The binder, a nanobody, covered a surface of CdiI from Gammaproteobacteria made of largely hydrophobic strands, bordered by the protein's N-terminus and an acidic stretch of loop and helix. All structures and changes in binding described here were computed, not measured.

Target sequence: MKELFEVIFEGVNTSRLFFLLKEIESKSDRIFDFNFSEDFFSSNVNVFSELLIDSFLGFNGDLYFGVSMEGFSVKDGLKLPVVLLRVLKYEGGVDVGLCFYMNDFNSAGKVMLEFQKYMNGISADFGFENFYGGLEPASDQETRFFTNNRLGPLL

Starting nanobody: EVQLVESGGGLVQPGGSLRLSCAASGFIFFSHDWSWVRQAPGKGLEWVATIGVLPGYIDYVDSVKGRFTISRDNAKKSLYLQMNSLRAEDTAVYYCAKPRGGYYYFDYRGQGTLVTVSS

Structure prediction before any mutation:
Amino acid sequence: MKELFEVIFEGVNTSRLFFLLKEIESKSDRIFDFNFSEDFFSSNVNVFSELLIDSFLGFNGDLYFGVSMEGFSVKDGLKLPVVLLRVLKYEGGVDVGLCFYMNDFNSAGKVMLEFQKYMNGISADFGFENFYGGLEPASDQETRFFTNNRLGPLL
Amino acid sequence: EVQLVESGGGLVQPGGSLRLSCAASGFIFFSHDWSWVRQAPGKGLEWVATIGVLPGYIDYVDSVKGRFTISRDNAKKSLYLQMNSLRAEDTAVYYCAKPRGGYYYFDYRGQGTLVTVSS
Repeated sequence: MKELFEVIFEGVNTSRLFFLLKEIESKSDRIFDFNFSEDFFSSNVNVFSELLIDSFLGFNGDLYFGVSMEGFSVKDGLKLPVVLLRVLKYEGGVDVGLCFYMNDFNSAGKVMLEFQKYMNGISADFGFENFYGGLEPASDQETRFFTNNRLGPLL
Repeated sequence: EVQLVESGGGLVQPGGSLRLSCAASGFIFFSHDWSWVRQAPGKGLEWVATIGVLPGYIDYVDSVKGRFTISRDNAKKSLYLQMNSLRAEDTAVYYCAKPRGGYYYFDYRGQGTLVTVSS
């Protein structure tokens, strides 16, 4: 069985959310299969739009949506076949996550180091409080590969 | 706050079919893998099938391949198991479960639904 891993942008600046999502989308070949936790948007959705994100942010209460991304390039020469992007809004803020499968921990570790570099590299432009990666759920610190610029415990 | 409720079990003859359902609440359903596990009388838990968050990520224990089909409906927050060509050895309490750590153990499971395959 394959293991499910994720990386999280925690505490995303909501004024930058649309642009962060477009930045992440730009690393993929295409997006598909939008899923919503609530019925907050009335049209079929096949793209990120400012209207979609404004509606998401304007909804009163906790709200989540997800979308699949095909051909996600962590860096040149390192491509994940499919990644689930999820956006979670709660009273304390907004988190953005990327979920993906890996066959083994060594391969996952290499991917996680490249994700850490990517997330650190865009942090000044998009503003988020923390970034981390690990086994799903990456909120469990015991199974993380990194938190911000610190490695471990799995690396 | 979180809850998993299985249904659809019952008594069926060998070769028959049943469809199990699992309703999930309190979860971000679309963002998790979901599994069926079963426990035969006097036995430990056996993993049966898992359906992943991403399309095409489905796996089964060898003994049910070709007979059972796992599916999910994210809009209805529901997990399903279509069981065809049932055999006596499929008799068990079936649970839907949220896997963790590569399917080696499960964070949550419901109360289960009994499937009895008997002539």

Numbering ran sequentially along each chain, not by an antibody scheme. Each mutant was made from the running best, initially the starting nanobody.

The first mutant combined G102H and Y103I in CDR3. The backbone of G102 had hydrogen-bonded to target E3, and Y103 had rested against target M1. The prediction: probably a neutral change, so neither swap was kept. The mutant could not be placed reliably, leaving its contacts unknown.

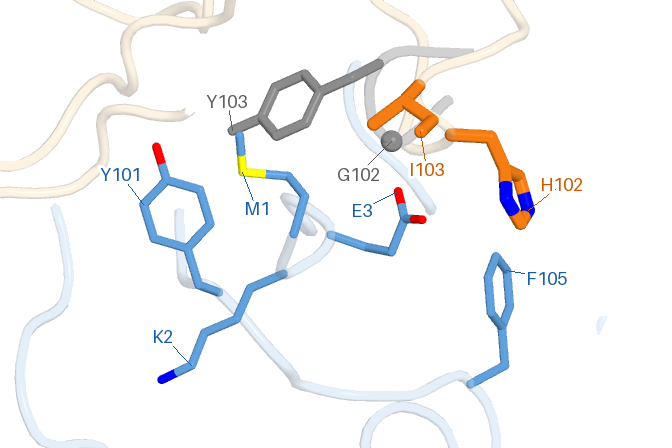
G102H and Y103I near target M1 and E3, with old side chains gray, new ones orange and target residues blue. Each close-up shows one of several predicted models, with close polar atoms joined by dashes; the description keeps to bonds found in a majority of the models.

Next came Y57W in CDR2 and Y104F in CDR3. Y57 had lain against target K2 and Y101, while Y104 had grazed target E3. With both in place, the target was predicted to be engaged worse than by the running best. No dependable structure showed which swap was responsible.

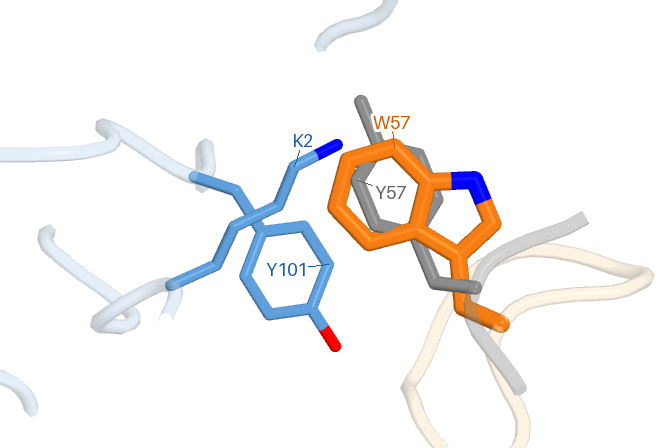
Y57W beside target K2 and Y101.

Y57D alone replaced the same tyrosine, beside target K2 and Y101, with a short acid. With it applied, predicted binding was reduced. The pose was uncertain, but a carboxylate may have been a poor substitute for nonpolar contact with the target's ring.

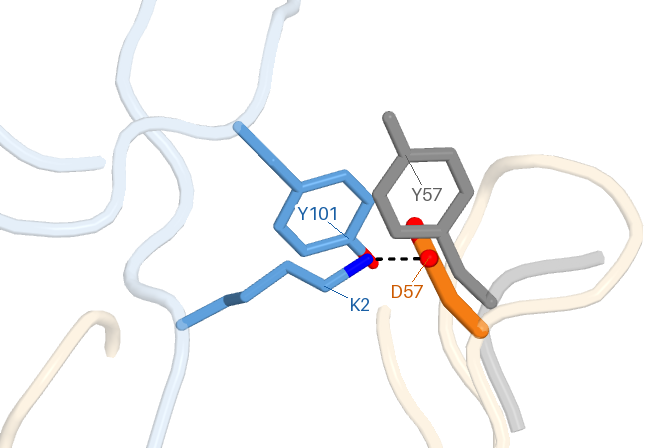
Y57D beside target K2 and Y101.

V53I and L54F in CDR2 came with R100H in CDR3. V53 had touched target L4, L84 and Y101, L54 had covered target V82, V83, L84 and Y101, and R100 had formed a salt bridge with target D140. Relative to the running best, this mutant was predicted to bind far better, and all three swaps were carried forward. I53 and F54 kept the same partners, including the backbone hydrogen bond from position 53 to target Y101, while H100 traded the salt bridge for contact with target P137. In CDR1, I28, F30 and D33 gained packing against target R86, L84 and L4, respectively, though S31 lost its packing on target R86. Larger hydrophobic side chains plausibly fitted the strands more fully, but no swap was tested alone.

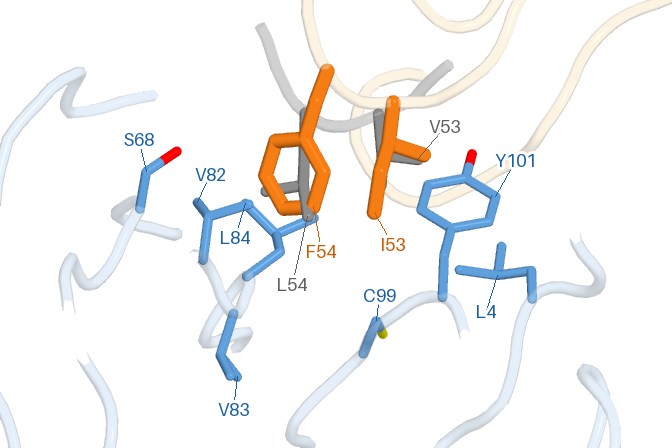
V53I and L54F among target L4, V82, L84 and Y101.

F54I was paired with G102S. F54 had spanned target V82, V83, L84 and Y101, and G102 now only brushed target E3 and L135. The computed verdict: probably a worse binder. I54 lost target V83 and L84, which seemingly outweighed new hydrogen bonds from the S102 backbone to target E3 and from binder Y57 to target K2.

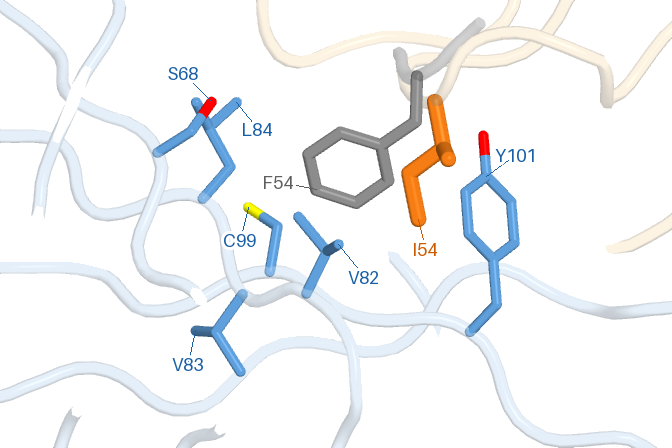
F54I against target V82, V83, L84 and Y101.

F29W in CDR1 and G52S in CDR2 enlarged two residues that had made only glancing contact, F29 with target Y64 and G52 with target M1 and Y101. With these in place, modelled engagement was far worse than for the running best. No trustworthy pose emerged. Position 52 may have had no room for a side chain, but the tryptophan could equally have been the cause.

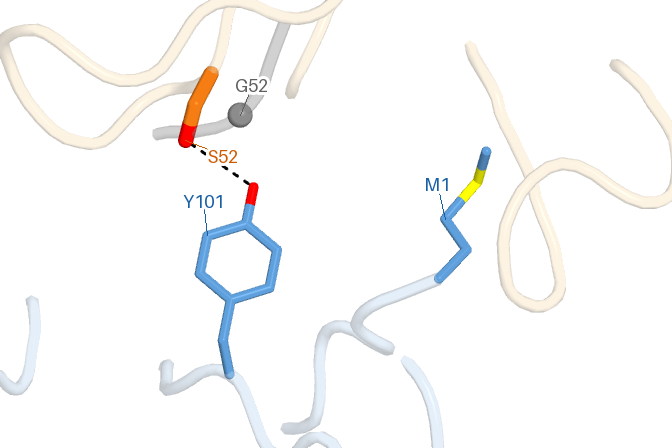
G52S near target M1 and Y101.

G101D added an acid in CDR3, where the glycine had shared a backbone-to-backbone hydrogen bond with target E136. Binding was predicted to be maintained, and the glycine stayed. D101 kept that bond, touched target L135 and hydrogen-bonded to target T143, but repulsion from nearby target D140 may have cancelled the gains.

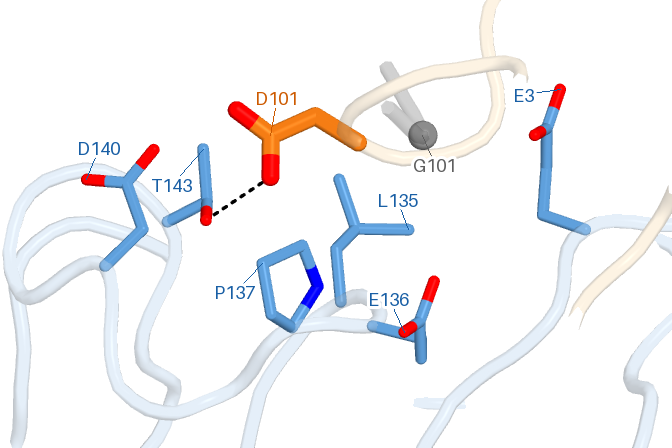
G101D among target L135, E136, D140 and T143.

F30Y, G52K and Y57S were made together. In CDR1, F30 had nestled among target N35, Y64, G66, L84 and R86. G52 had skimmed target M1 and Y101, and Y57 had leaned on the latter. Relative to the running best, the mutant was expected to bind far worse. Without a reliable structure, a buried hydroxyl at 30, crowding at 52 and lost packing at 57 all remained possible causes.

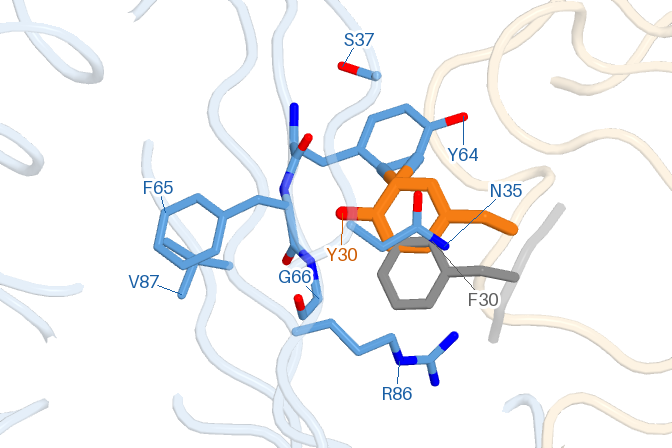
F30Y among target N35, Y64, G66 and R86.

D33E lengthened a CDR1 acid that had touched target L4 and hydrogen-bonded to target Y101. The prediction: probably neutral, so aspartate was retained. E33 made the same contacts, suggesting that the site could accommodate either length.

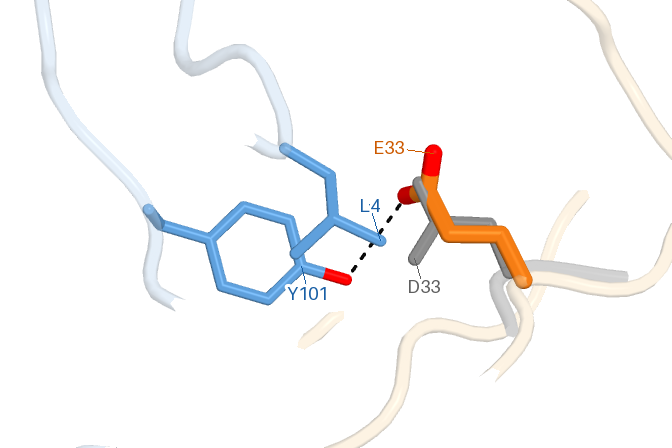
D33E beside target L4 and Y101.

H100D replaced the CDR3 histidine lying against target P137. With it in place, the target was engaged about as well in the model as by the running best, which stood. D100 also touched the proline, a contact that apparently did not require a ring.

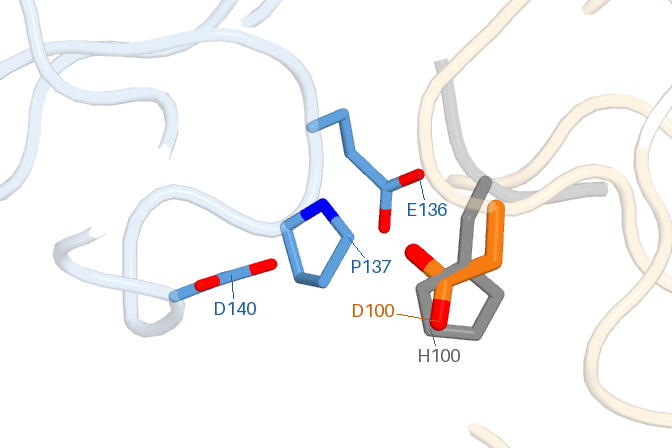
H100D near target E136, P137 and D140.

Y103K put a positive charge in CDR3, where the tyrosine had scarcely reached target E142. With it applied, predicted binding was enhanced, and the mutant became the running best. K103 formed a salt bridge with that helix glutamate. A flexible cation probably suited this acidic edge better than a loosely placed ring, even though binder D107 now sat near the like charge of target D140.

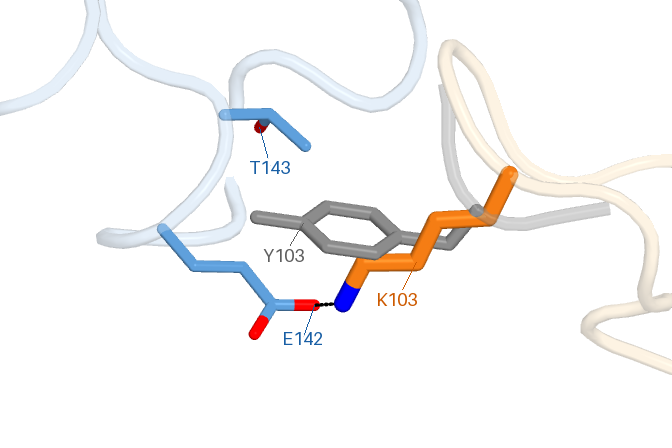
Y103K beside target E142 and T143.

F29I was combined with H100F. F29 had lightly touched target Y64, and H100 had rested on target P137. Relative to the running best, the pair was computed to bind far worse, and its placement was uncertain. Phenylalanine may have suited the acidic surroundings poorly, or F29 may have supported the shape of CDR1, since both mutants that replaced it fared badly.

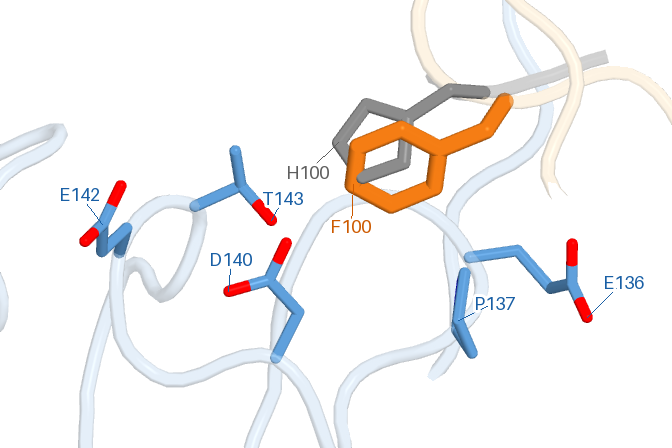
H100F near target P137, D140 and E142.

F54I, Y57I and H100K changed residues that had contacted, respectively, the target patch of V82, V83, L84 and Y101, target K2 and Y101, and target P137. The modelled result: probably a far worse binder. I54 again lost target V83 and L84, and I57 kept only target Y101. K100 restored the salt bridge to target D140, which apparently could not make up for thinner CDR2 packing.

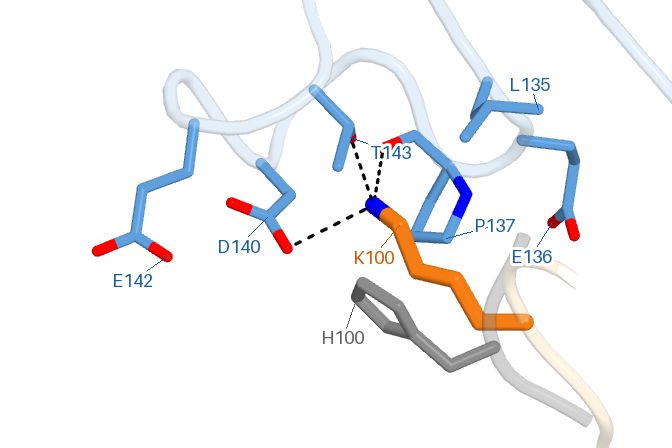
H100K near target E136, P137 and D140.

I53P and F54I came with G101H. I53 had touched target L4, L84, C99 and Y101, F54 had covered the adjoining patch, and binder G101 had bonded to the backbone of target E136. With these in place, predicted engagement was worse than for the running best. Proline, lacking an amide hydrogen, lost the backbone bond to target Y101 and also left target C99, while I54 lost target V83. Binder F30, D33 and G102 shed contacts too. H101 added packing and a hydrogen bond to the backbone of target L4, presumably too little to compensate.

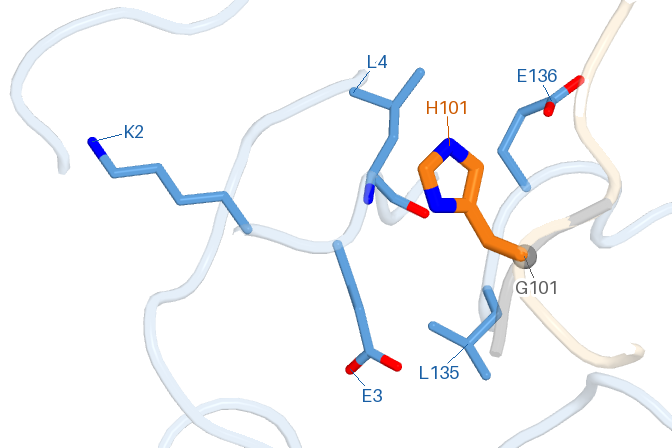
G101H among target E3, L4, L135 and E136.

D33M removed the acid that had touched target L4 and hydrogen-bonded to target Y101. With it applied, binding was expected to be reduced. M33 still touched both residues but lost the bond, and binder H32 no longer packed against target E136. Since glutamate had kept the bond and been tolerated, a good hydrogen-bond acceptor probably mattered here.

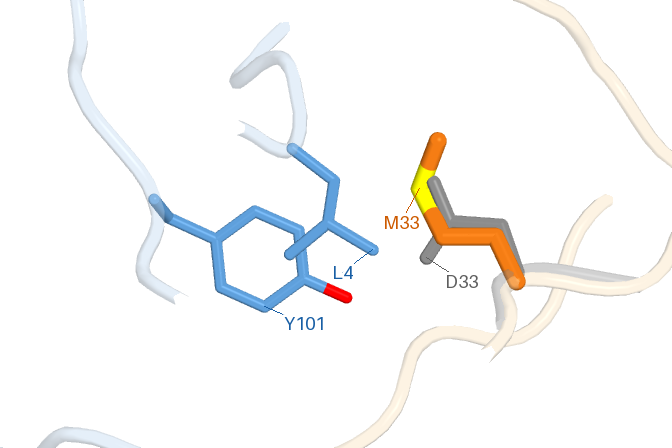
D33M beside target L4 and Y101.

H32F, F54M and G102N altered all three CDRs. H32 had hydrogen-bonded to target E136, F54 had lain across the hydrophobic strands, and the G102 backbone had bonded to target E3. Relative to the running best, the mutant was predicted to bind far worse. Both hydrogen bonds disappeared, F32 left a nonpolar ring against the target's glutamate, and M54 lost target L84. Any of these could have contributed.

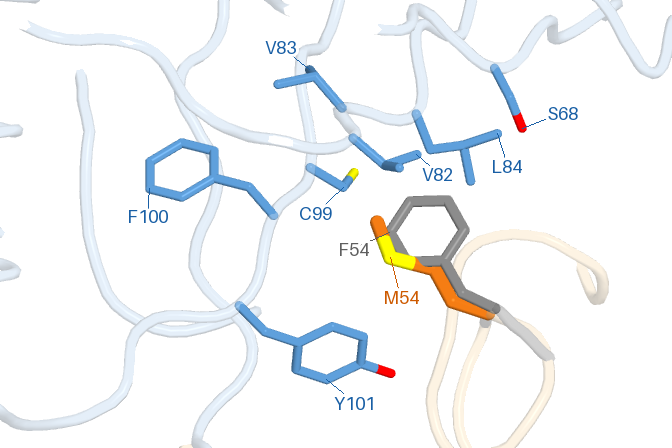
F54M against target V82, V83, L84 and Y101.

G102Y alone placed a large ring where the glycine backbone had bonded to target E3. The computed verdict: probably a neutral change, and it was not kept. Y102 gave up the bond and lay against target F105, L135 and T143, while binder H32 lost packing on target E136. Gains and losses may have balanced.

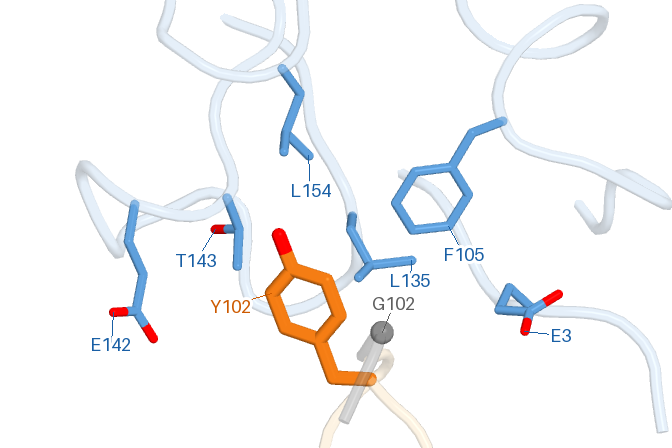
G102Y among target E3, F105, L135 and T143.

S31A in CDR1 was paired with Y57V in CDR2. S31 had hydrogen-bonded to target R86, and Y57 had rested on target K2 and Y101. With both in place, the target was predicted to be engaged better than by the running best, and both were kept. A31 lost the bond and only brushed target L4, L84, R86 and C99, V57 touched target M1 and Y101, and binder H32 lost packing on target E136. Small nonpolar side chains may have suited these surroundings, but the contacts did not clearly explain the gain or assign it to either swap.

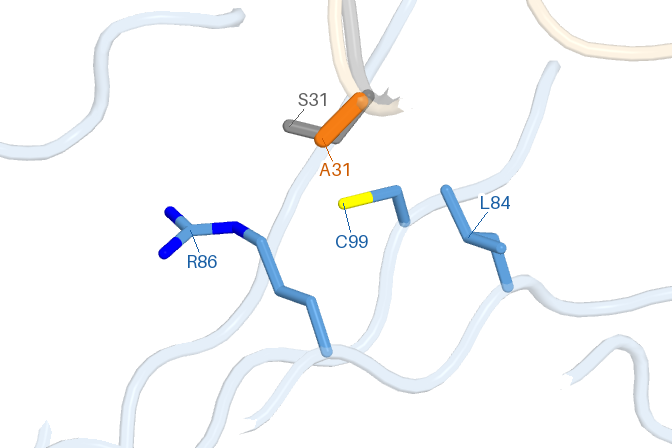
S31A near target L84, R86 and C99.

The best design overall carried S31A, V53I, L54F, Y57V, R100H and Y103K. It was predicted to bind far better than the starting nanobody, with a confidently modelled interface.

Final sequence: EVQLVESGGGLVQPGGSLRLSCAASGFIFFAHDWSWVRQAPGKGLEWVATIGIFPGVIDYVDSVKGRFTISRDNAKKSLYLQMNSLRAEDTAVYYCAKPHGGKYYFDYRGQGTLVTVSS

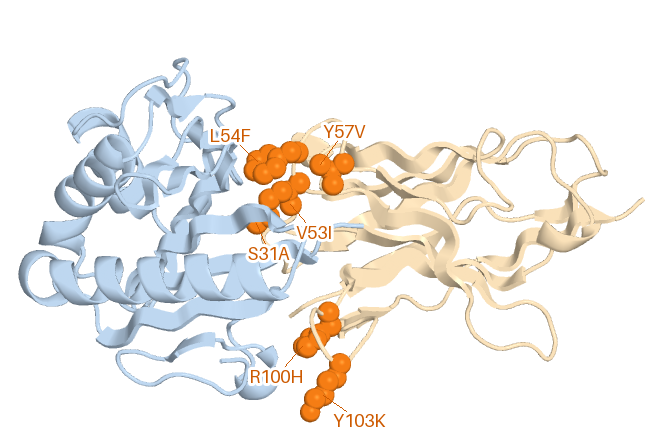
The whole final complex, with the target pale blue, the binder pale orange and side chains that differ from the start as orange spheres.

The predictions favored a hydrophobic core on the target's strands, with binder I28 and F30 around target Y64 and R86, and binder I53 and F54 over target L84 and Y101. Position 54 appeared to want a broad aromatic side chain, and 53 a branched one with a free backbone amide, though both were only changed alongside other swaps. Alanine at 31 and valine at 57 were favored as a pair. Around this core, the models favored an acid at binder 33 to bond with target Y101, and retained hydrogen bonds from binder H32 and the G101 backbone to target E136.

At the acidic edge, lysine was favored at binder 103, although its salt bridge did not appear in the final model. There, binder K98 paired with target E136, and binder H100 touched target P137 and E142 and bonded to target D140. Binder positions 100 to 102 tolerated some single swaps without benefit. The predictions argued against aspartate at 57 and methionine at 33 and, less certainly because the swaps came in groups, against replacing binder F29, H32 or F54, adding a side chain at 52, or putting proline at 53.